Biochemist: What is the target, and where does the binder sit?

Structural biologist: It is a peroxiredoxin from Micrococcaceae, alkyl hydroperoxide reductase subunit C, or possibly one domain of it. A 91-residue minibinder lies across several loops and an adjoining helix. Every structure and binding effect described here is computed, not measured.

Biochemist: The target sequence is: MAETPALRDAHGTGWPWPPVAPGERAVWLVFLPGAFTPVCTGELEWLGALAEELAADGVGVRVVSCDAAPVLREVAERMRLPGACVMLSDFWPHGAAARACGLLDEATGRPRRVSVLLDADGAERARVAPSTPGGARTPQDHRDAVARLA

The starting binder is: GKKSLSLKEQLLEFAKENAAAFEKLAGKKQELLAAGNATEESYEEAVSSDPDLARLMRKFQRDFGGYSYEESLELLFNAAEYFREDQERNQ

Folding the sequences together gives this model.
């Protein structure tokens, strides 16, 4: 039986599934294979600004990995992520959110580098992946997908 | 000291200093992942039921102050993953 997602933020606070805050009409789940990889670090450099931009449109950004919540807390502090860019730990049950989206690599136990746009009811509306294996996602692809929601 | 190291780097150093216990911990994590049973409850049981892992937890909490037991449990199993990755990358 598949485990229900039980995402916790950097401070250990549980978030609902889908992890939509009051007033948001959709949410990006931005999966990371690991919060410390060089490609993920590069993506985090623009995710903060994207999260603030999309917040004005009622679209949340949740950065999700299978790292422990205290690890994500340190990453958020080190990268100076704004409050709009929420890091969520998919550590317990391991990878449940990634698995629910079909993005858990079972051999490694890590999420694939894919973003999933969910509406407030949890229906998937879009995905963003790197154009090349091992590459980074772009902020523009995320913006474009949100524009198609309207 | 470890004052300029990231938490991941500190966890990895701790794991290397306690390699035998971390080999066991990583094995337990792998078993639970393979069984589809990698939950807080199963991780807690794995640590509490094995004297070597219970001792590792006490050492962790002594060396890494400021974390609850729940956070420490999460960090230990995350560190086991980092330790395995480091061994594979640097062998």
């Amino acid at each position: 039986m598949a485990e229900t997602p039980a995402l916790r933020d950097a401070h250990g606070t549980g978030w609902p599934w889908p992890p939509v805050a009051p007033g948001e009409r959709a949410v990006w789940l931005v999966f990371l294979p690991g919060a410390f990889t060089p490609v993920c670090t590069g993506e985090l450099e623009w995710l903060g600004a994207l999260a603030e931009e999309l917040a004005a449109d009622g679209v949340g950004v949740r950065v999700v990995s299978c790292d422990a919540a205290p690890v994500l807390r340190e990453v958020a502090e080190r990268m100076r992520l704004p409050g709009a860019c929420v890091m969520l730990s998919d550590f317990w049950p391991h990878g449940a959110a990634a698995r629910a989206c079909g993005l858990l690599d079972e051999a490694t136990g890590r999420p694939r580098r894919v973003s999933v746009l969910l509406d407030a009811d949890g229906a998937e509306r879009a995905r963003v992946a790197p154009s090349t294996p091992g590459g980074a996602r772009t902020p523009q692809d995320h913006r474009d997908a949100v524009a198609r929601l309207a | 000291g470890k004052k300029s190291l990231s938490l991941k780097e500190q966890l990895l150093e701790f794991a290397k200093e306690n390699a035998a216990a971390f080999e066991k911990l990583a094995g337990k994590k792998q078993e639970l992942l393979a069984a589809g049973n990698a939950t807080e409850e199963s991780y807690e049981e794995a640590v509490s039921s094995d004297p070597d892992l219970a001792r590792l937890m006490r050492k962790f909490q002594r060396d890494f102050g400021g974390y609850s037991y729940e956070e420490s449990l999460e960090l230990l199993f995350n560190a086991a993953e980092y330790f395995r990755e480091d061994q594979e990358r640097n062998q």

The first mutant is L7M, in the binder's first helix. How does it fare?

Structural biologist: It is predicted to bind worse. Leu7 rests against target Val71 and Glu74, and its backbone hydrogen-bonds to that glutamate. Methionine keeps the bond, but its packing shifts from Glu74 to target Pro70. A branched side chain may fit this helix surface more snugly.

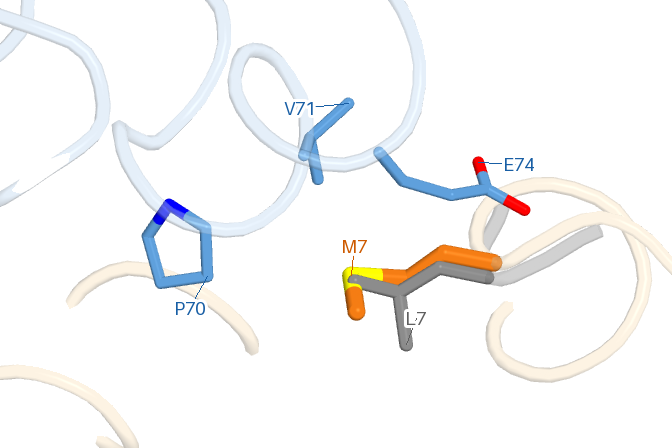
L7M beside target Pro70, Val71 and Glu74, with the old side chain gray, the new one orange and target residues blue. The close-ups each come from a single predicted structure, whose polar contacts are dashed; the text counts only contacts that most of the models share.

Biochemist: What about L75Y, in the binder's fifth helix?

Structural biologist: That is a large predicted loss. Leu75 lies against target Pro70, and with tyrosine the binder cannot be placed reliably. The ring may be too bulky, though an uncertain structure cannot establish that.

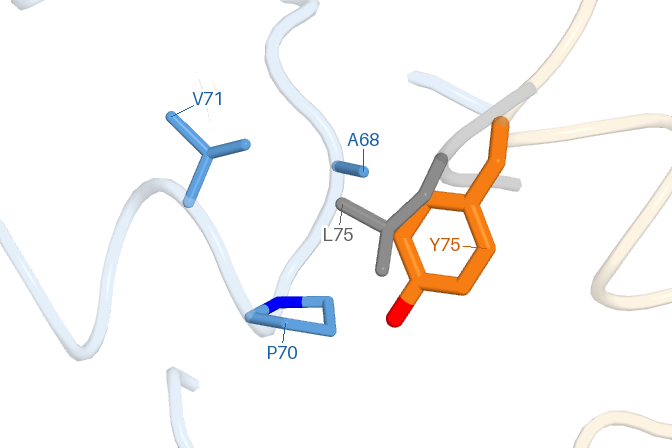
L75Y with target Ala68, Pro70 and Val71.

Biochemist: And L7P?

Structural biologist: The calculation strongly disfavors it. Proline touches target Phe36 and Glu74 but gives up Val71 and the backbone hydrogen bond, plausibly because it has no amide hydrogen to donate. Binder Glu70 and Leu73 also leave target Trp92.

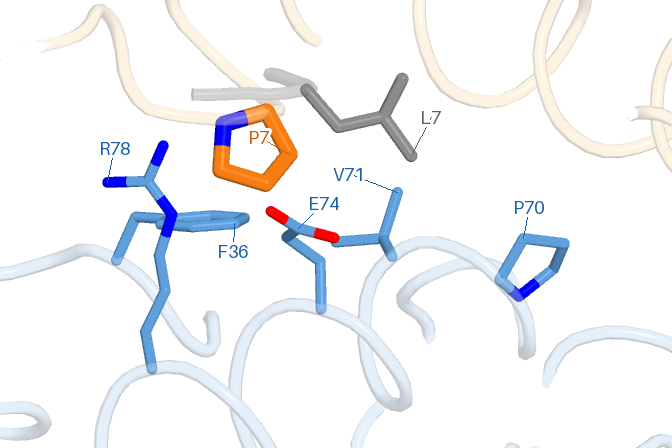
L7P with target Phe36, Val71 and Glu74.

Biochemist: What does G65P do, in a binder loop?

Structural biologist: Predicted binding is about the same. Neither residue makes lasting contact with the target, which may explain the tolerance. The starting design stays.

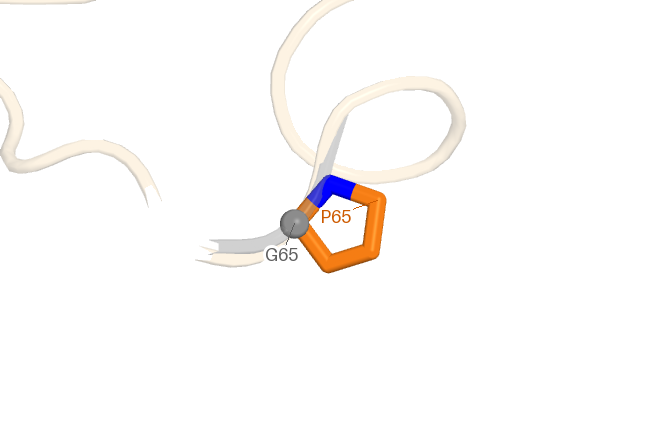
G65P, with no target residue close enough to be drawn.

Biochemist: How about L7N together with Y82M?

Structural biologist: This mutant is much less likely to bind, by the model. Polar Asn7 only grazes target Glu74 and Arg78, without leucine's packing or backbone bond. In the fifth helix, Met82 trades tyrosine's hydrogen bond to target Asp67 for contact with Phe36. Either substitution could be responsible.

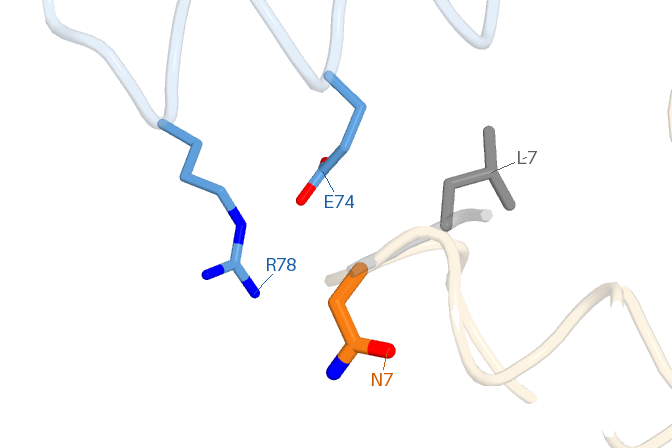
L7N near target Glu74 and Arg78, with the old binder laid onto the new pose.

Biochemist: And Y67W with F77L?

Structural biologist: The predicted loss is large. Binder loop residue 67 still meets target Pro70, and Leu77 keeps target Phe91 while adding Trp92. But binder Tyr43 loses Phe91, and binder Glu71 loses its salt bridge to target Arg73. Resizing these aromatics may unsettle their neighbors, although their effects cannot be separated.

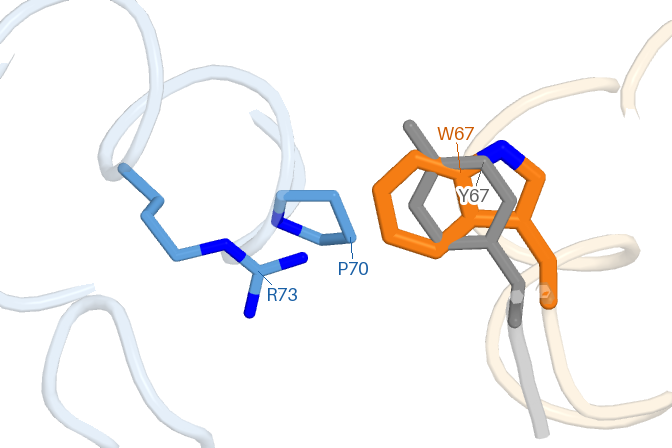
Y67W with target Pro70 and Arg73.

Biochemist: What happens with E85W, late in the fifth helix?

Structural biologist: The calculation is indifferent. Glutamate's salt bridge to target Arg110 gives way to tryptophan lying against Arg110 and Thr37. The new packing may offset the lost charge pair, but Glu85 stays.

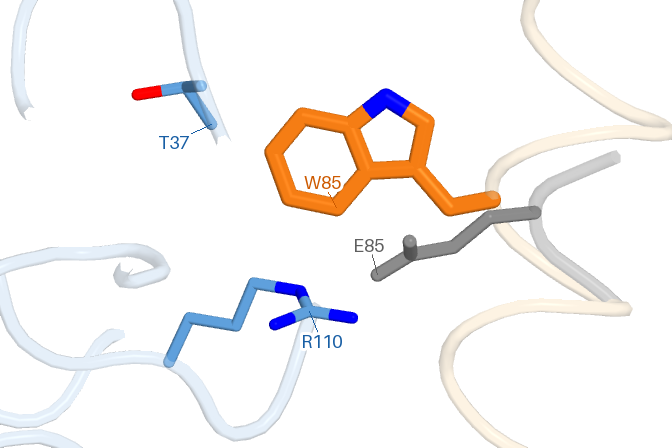
E85W with target Thr37 and Arg110.

Biochemist: Take E74V and N78Y, mid-helix.

Structural biologist: Together they are predicted to bind far worse. Valine keeps the contacts of binder Glu74 with target Ala68, Phe91 and Trp92, but not its hydrogen bonds to Ser89 and the Ala69 backbone. Tyr78 bonds to target Asp67, yet loses asparagine's bond to the Ala68 backbone. Valine's short reach or tyrosine's bulk might be the trouble.

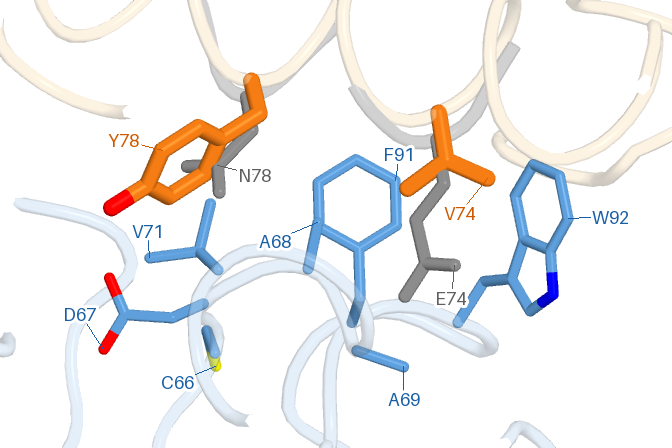
E74V and N78Y with target Asp67, Ala68, Ala69, Phe91 and Trp92.

Biochemist: And E40Y, in the binder's third helix?

Structural biologist: There is no clear predicted change. Both side chains lean on target Trp92, so the ring apparently adds little. The starting design is still the best design so far.

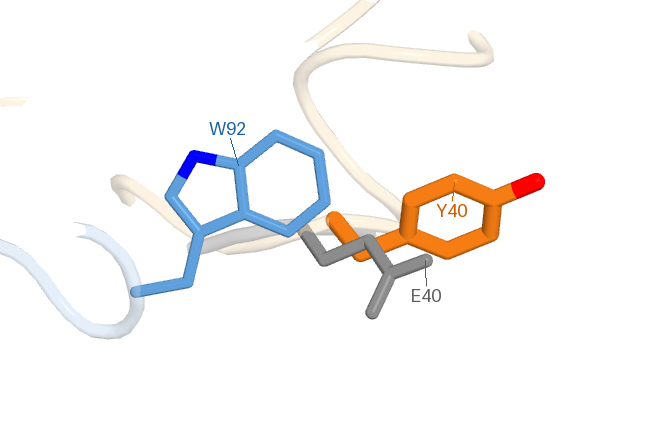
E40Y with target Trp92.

Biochemist: What of L33I with A38W?

Structural biologist: The calculation disfavors the pair. In the binder's second helix, Ile33 drops leucine's contact with target His94. In the following loop, Trp38 keeps the backbone hydrogen bond to His94 and adds packing there. Binder Glu70 also loses target Trp92, so the binder may sit differently, but neither substitution is isolated.

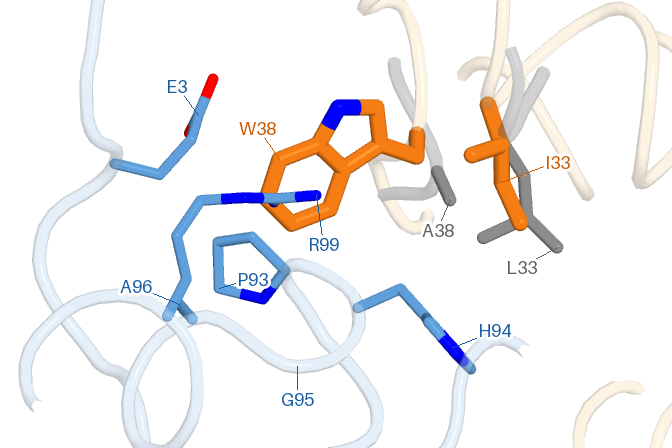
L33I and A38W around target Pro93 and His94.

Biochemist: How does S6T with L7I compare?

Structural biologist: It gives a predicted gain and becomes the best design so far. Thr6, just before the first helix, keeps target Phe36 and adds Arg78. Ile7 preserves leucine's packing and backbone bond. New hydrogen bonds join the binder's Leu5 backbone to target Arg78, and binder Lys8 to the target's Ala35 backbone. The two beta-branched residues may steady this segment, and they share the credit.

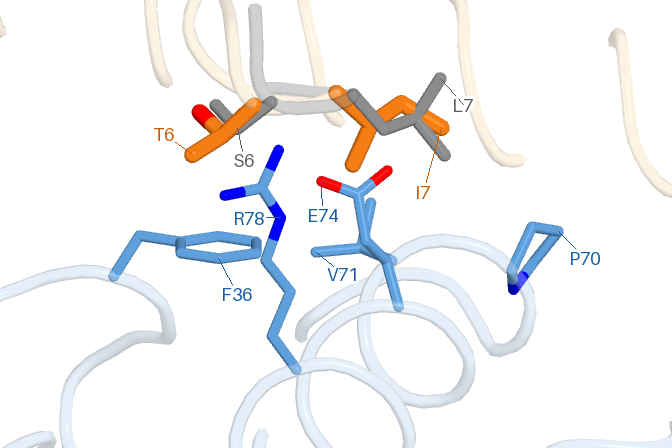
S6T and L7I with target Phe36, Val71, Glu74 and Arg78.

Biochemist: On that background, what does R84W do?

Structural biologist: Predicted binding hardly moves. Binder Arg84 hydrogen-bonds to the backbone of target Thr108, whereas tryptophan finds no stable partner. That bond seems dispensable, though arginine is retained.

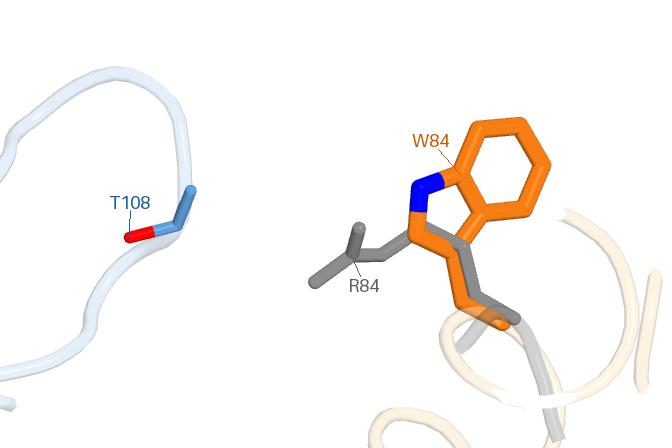
R84W near target Thr108.

Biochemist: And E74M in the binder?

Structural biologist: It is more likely to bind, by the model, and is carried forward. Methionine keeps the packing against target Ala68, Phe91 and Trp92, while the hydrogen bond to Ala69 goes, as does the one from binder Lys8 to target Ala35. Stripping water from a carboxylate is costly, so a neutral chain of similar length probably suits this nonpolar patch better. The earlier valine was shorter and came with N78Y, so it is no clean comparison.

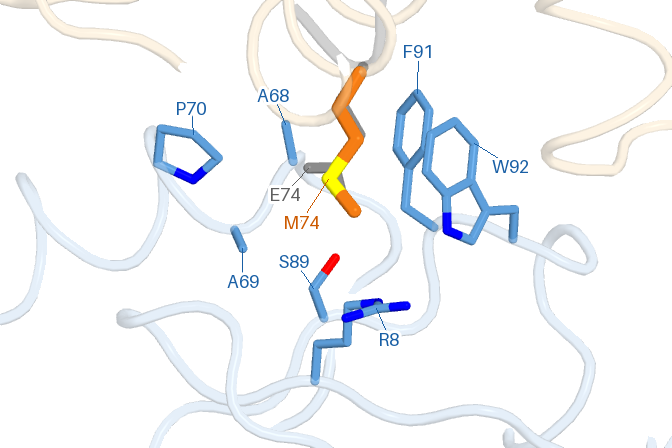
E74M with target Ala68, Ala69, Phe91 and Trp92.

Biochemist: What about K8L with Y82R?

Structural biologist: That mutant is predicted to bind worse than the best design so far. Leu8 keeps target Phe36 and adds Val71. Arg82 turns the hydrogen bond with target Asp67 into a salt bridge and bonds to the Ala35 backbone, but sits near positively charged target Arg110. Repulsion could outweigh the additions, though Leu8 may contribute.

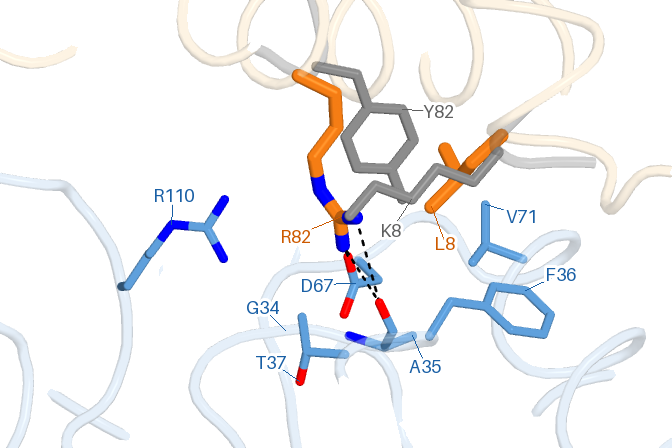
K8L and Y82R with target Phe36, Asp67, Val71 and Arg110.

Biochemist: And E40P with E85D?

Structural biologist: A predicted loss results. Pro40 still touches target Trp92, and Asp85 still pairs with target Arg110, but binder Ala38 loses its backbone bond to target His94. Proline may distort the nearby loop, although the shorter acid cannot be cleared.

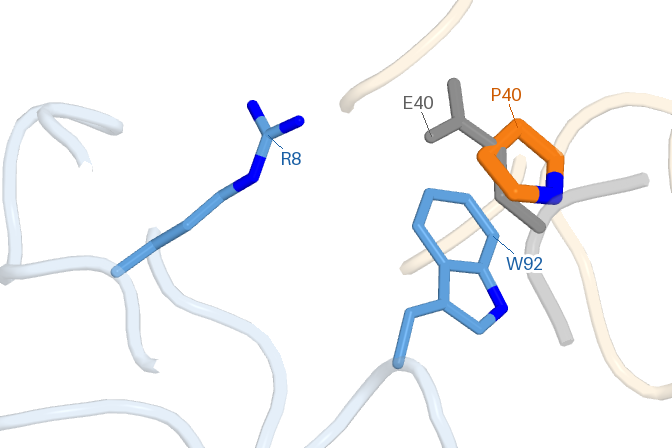
E40P with target Arg8 and Trp92.

Biochemist: How does L33I do alongside N78Q?

Structural biologist: The calculation finds little difference, so neither is kept. This time Ile33 holds its contact with target His94. Gln78 retains the bond to the target's Ala68 backbone and adds one to Asp67, while binder Tyr82 loses its own bond to Asp67. The amides look roughly interchangeable.

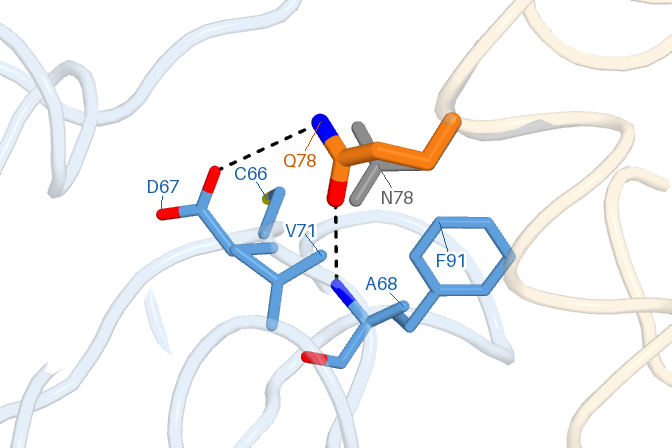
N78Q with target Asp67, Ala68, Val71 and Phe91.

Biochemist: And S4N, near the binder's amino terminus?

Structural biologist: Predicted binding is essentially unchanged, and serine stays. Both residues hydrogen-bond to target Arg78 through their backbone, which likely makes the side chain secondary.

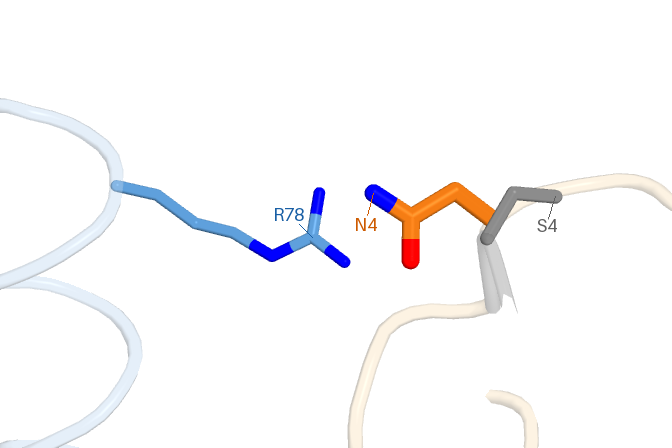
S4N with target Arg78.

Biochemist: Which design comes out best overall?

Structural biologist: The one carrying S6T, L7I and E74M. It is predicted to bind far better than the start, and its interface is modelled with confidence.

Its sequence is: GKKSLTIKEQLLEFAKENAAAFEKLAGKKQELLAAGNATEESYEEAVSSDPDLARLMRKFQRDFGGYSYEESLMLLFNAAEYFREDQERNQ

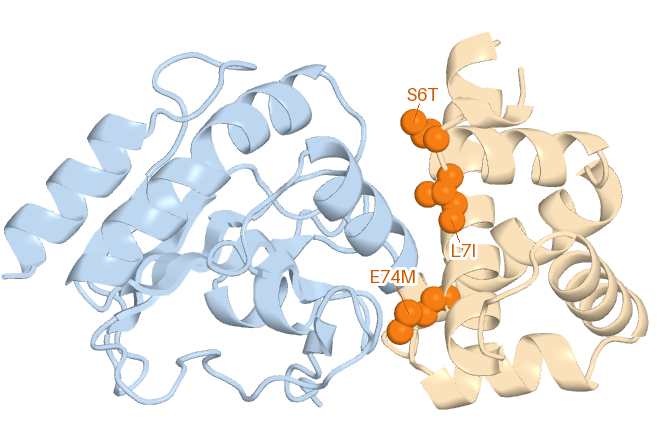
The final complex, with the target pale blue, the binder pale orange and the side chains changed by S6T, L7I and E74M as orange spheres.

Biochemist: So what does this target want from a binder?

Structural biologist: The predictions favor methionine over glutamate at binder position 74, against target Ala68, Phe91 and Trp92, with binder Tyr43, Leu73 and Phe77 also covering those aromatics. Along the target's helix, they favor Thr6 with a branched, nonpolar Ile7, backbone hydrogen bonds to Glu74 and Arg78, and Leu75 against Pro70. An amide at binder position 78 suits the target's Ala68 backbone, and the better designs preserve binder Ala38's backbone bond to target His94. Binder positions 4, 65, 84 and 85 look more forgiving.

The calculation argues against proline or methionine at binder position 7 and tyrosine at 75. Since the evidence comes from paired substitutions, it warns only tentatively against Asn7, Pro40, Tyr78, resizing the aromatics at 67 and 77, or placing a positive charge near target Arg110.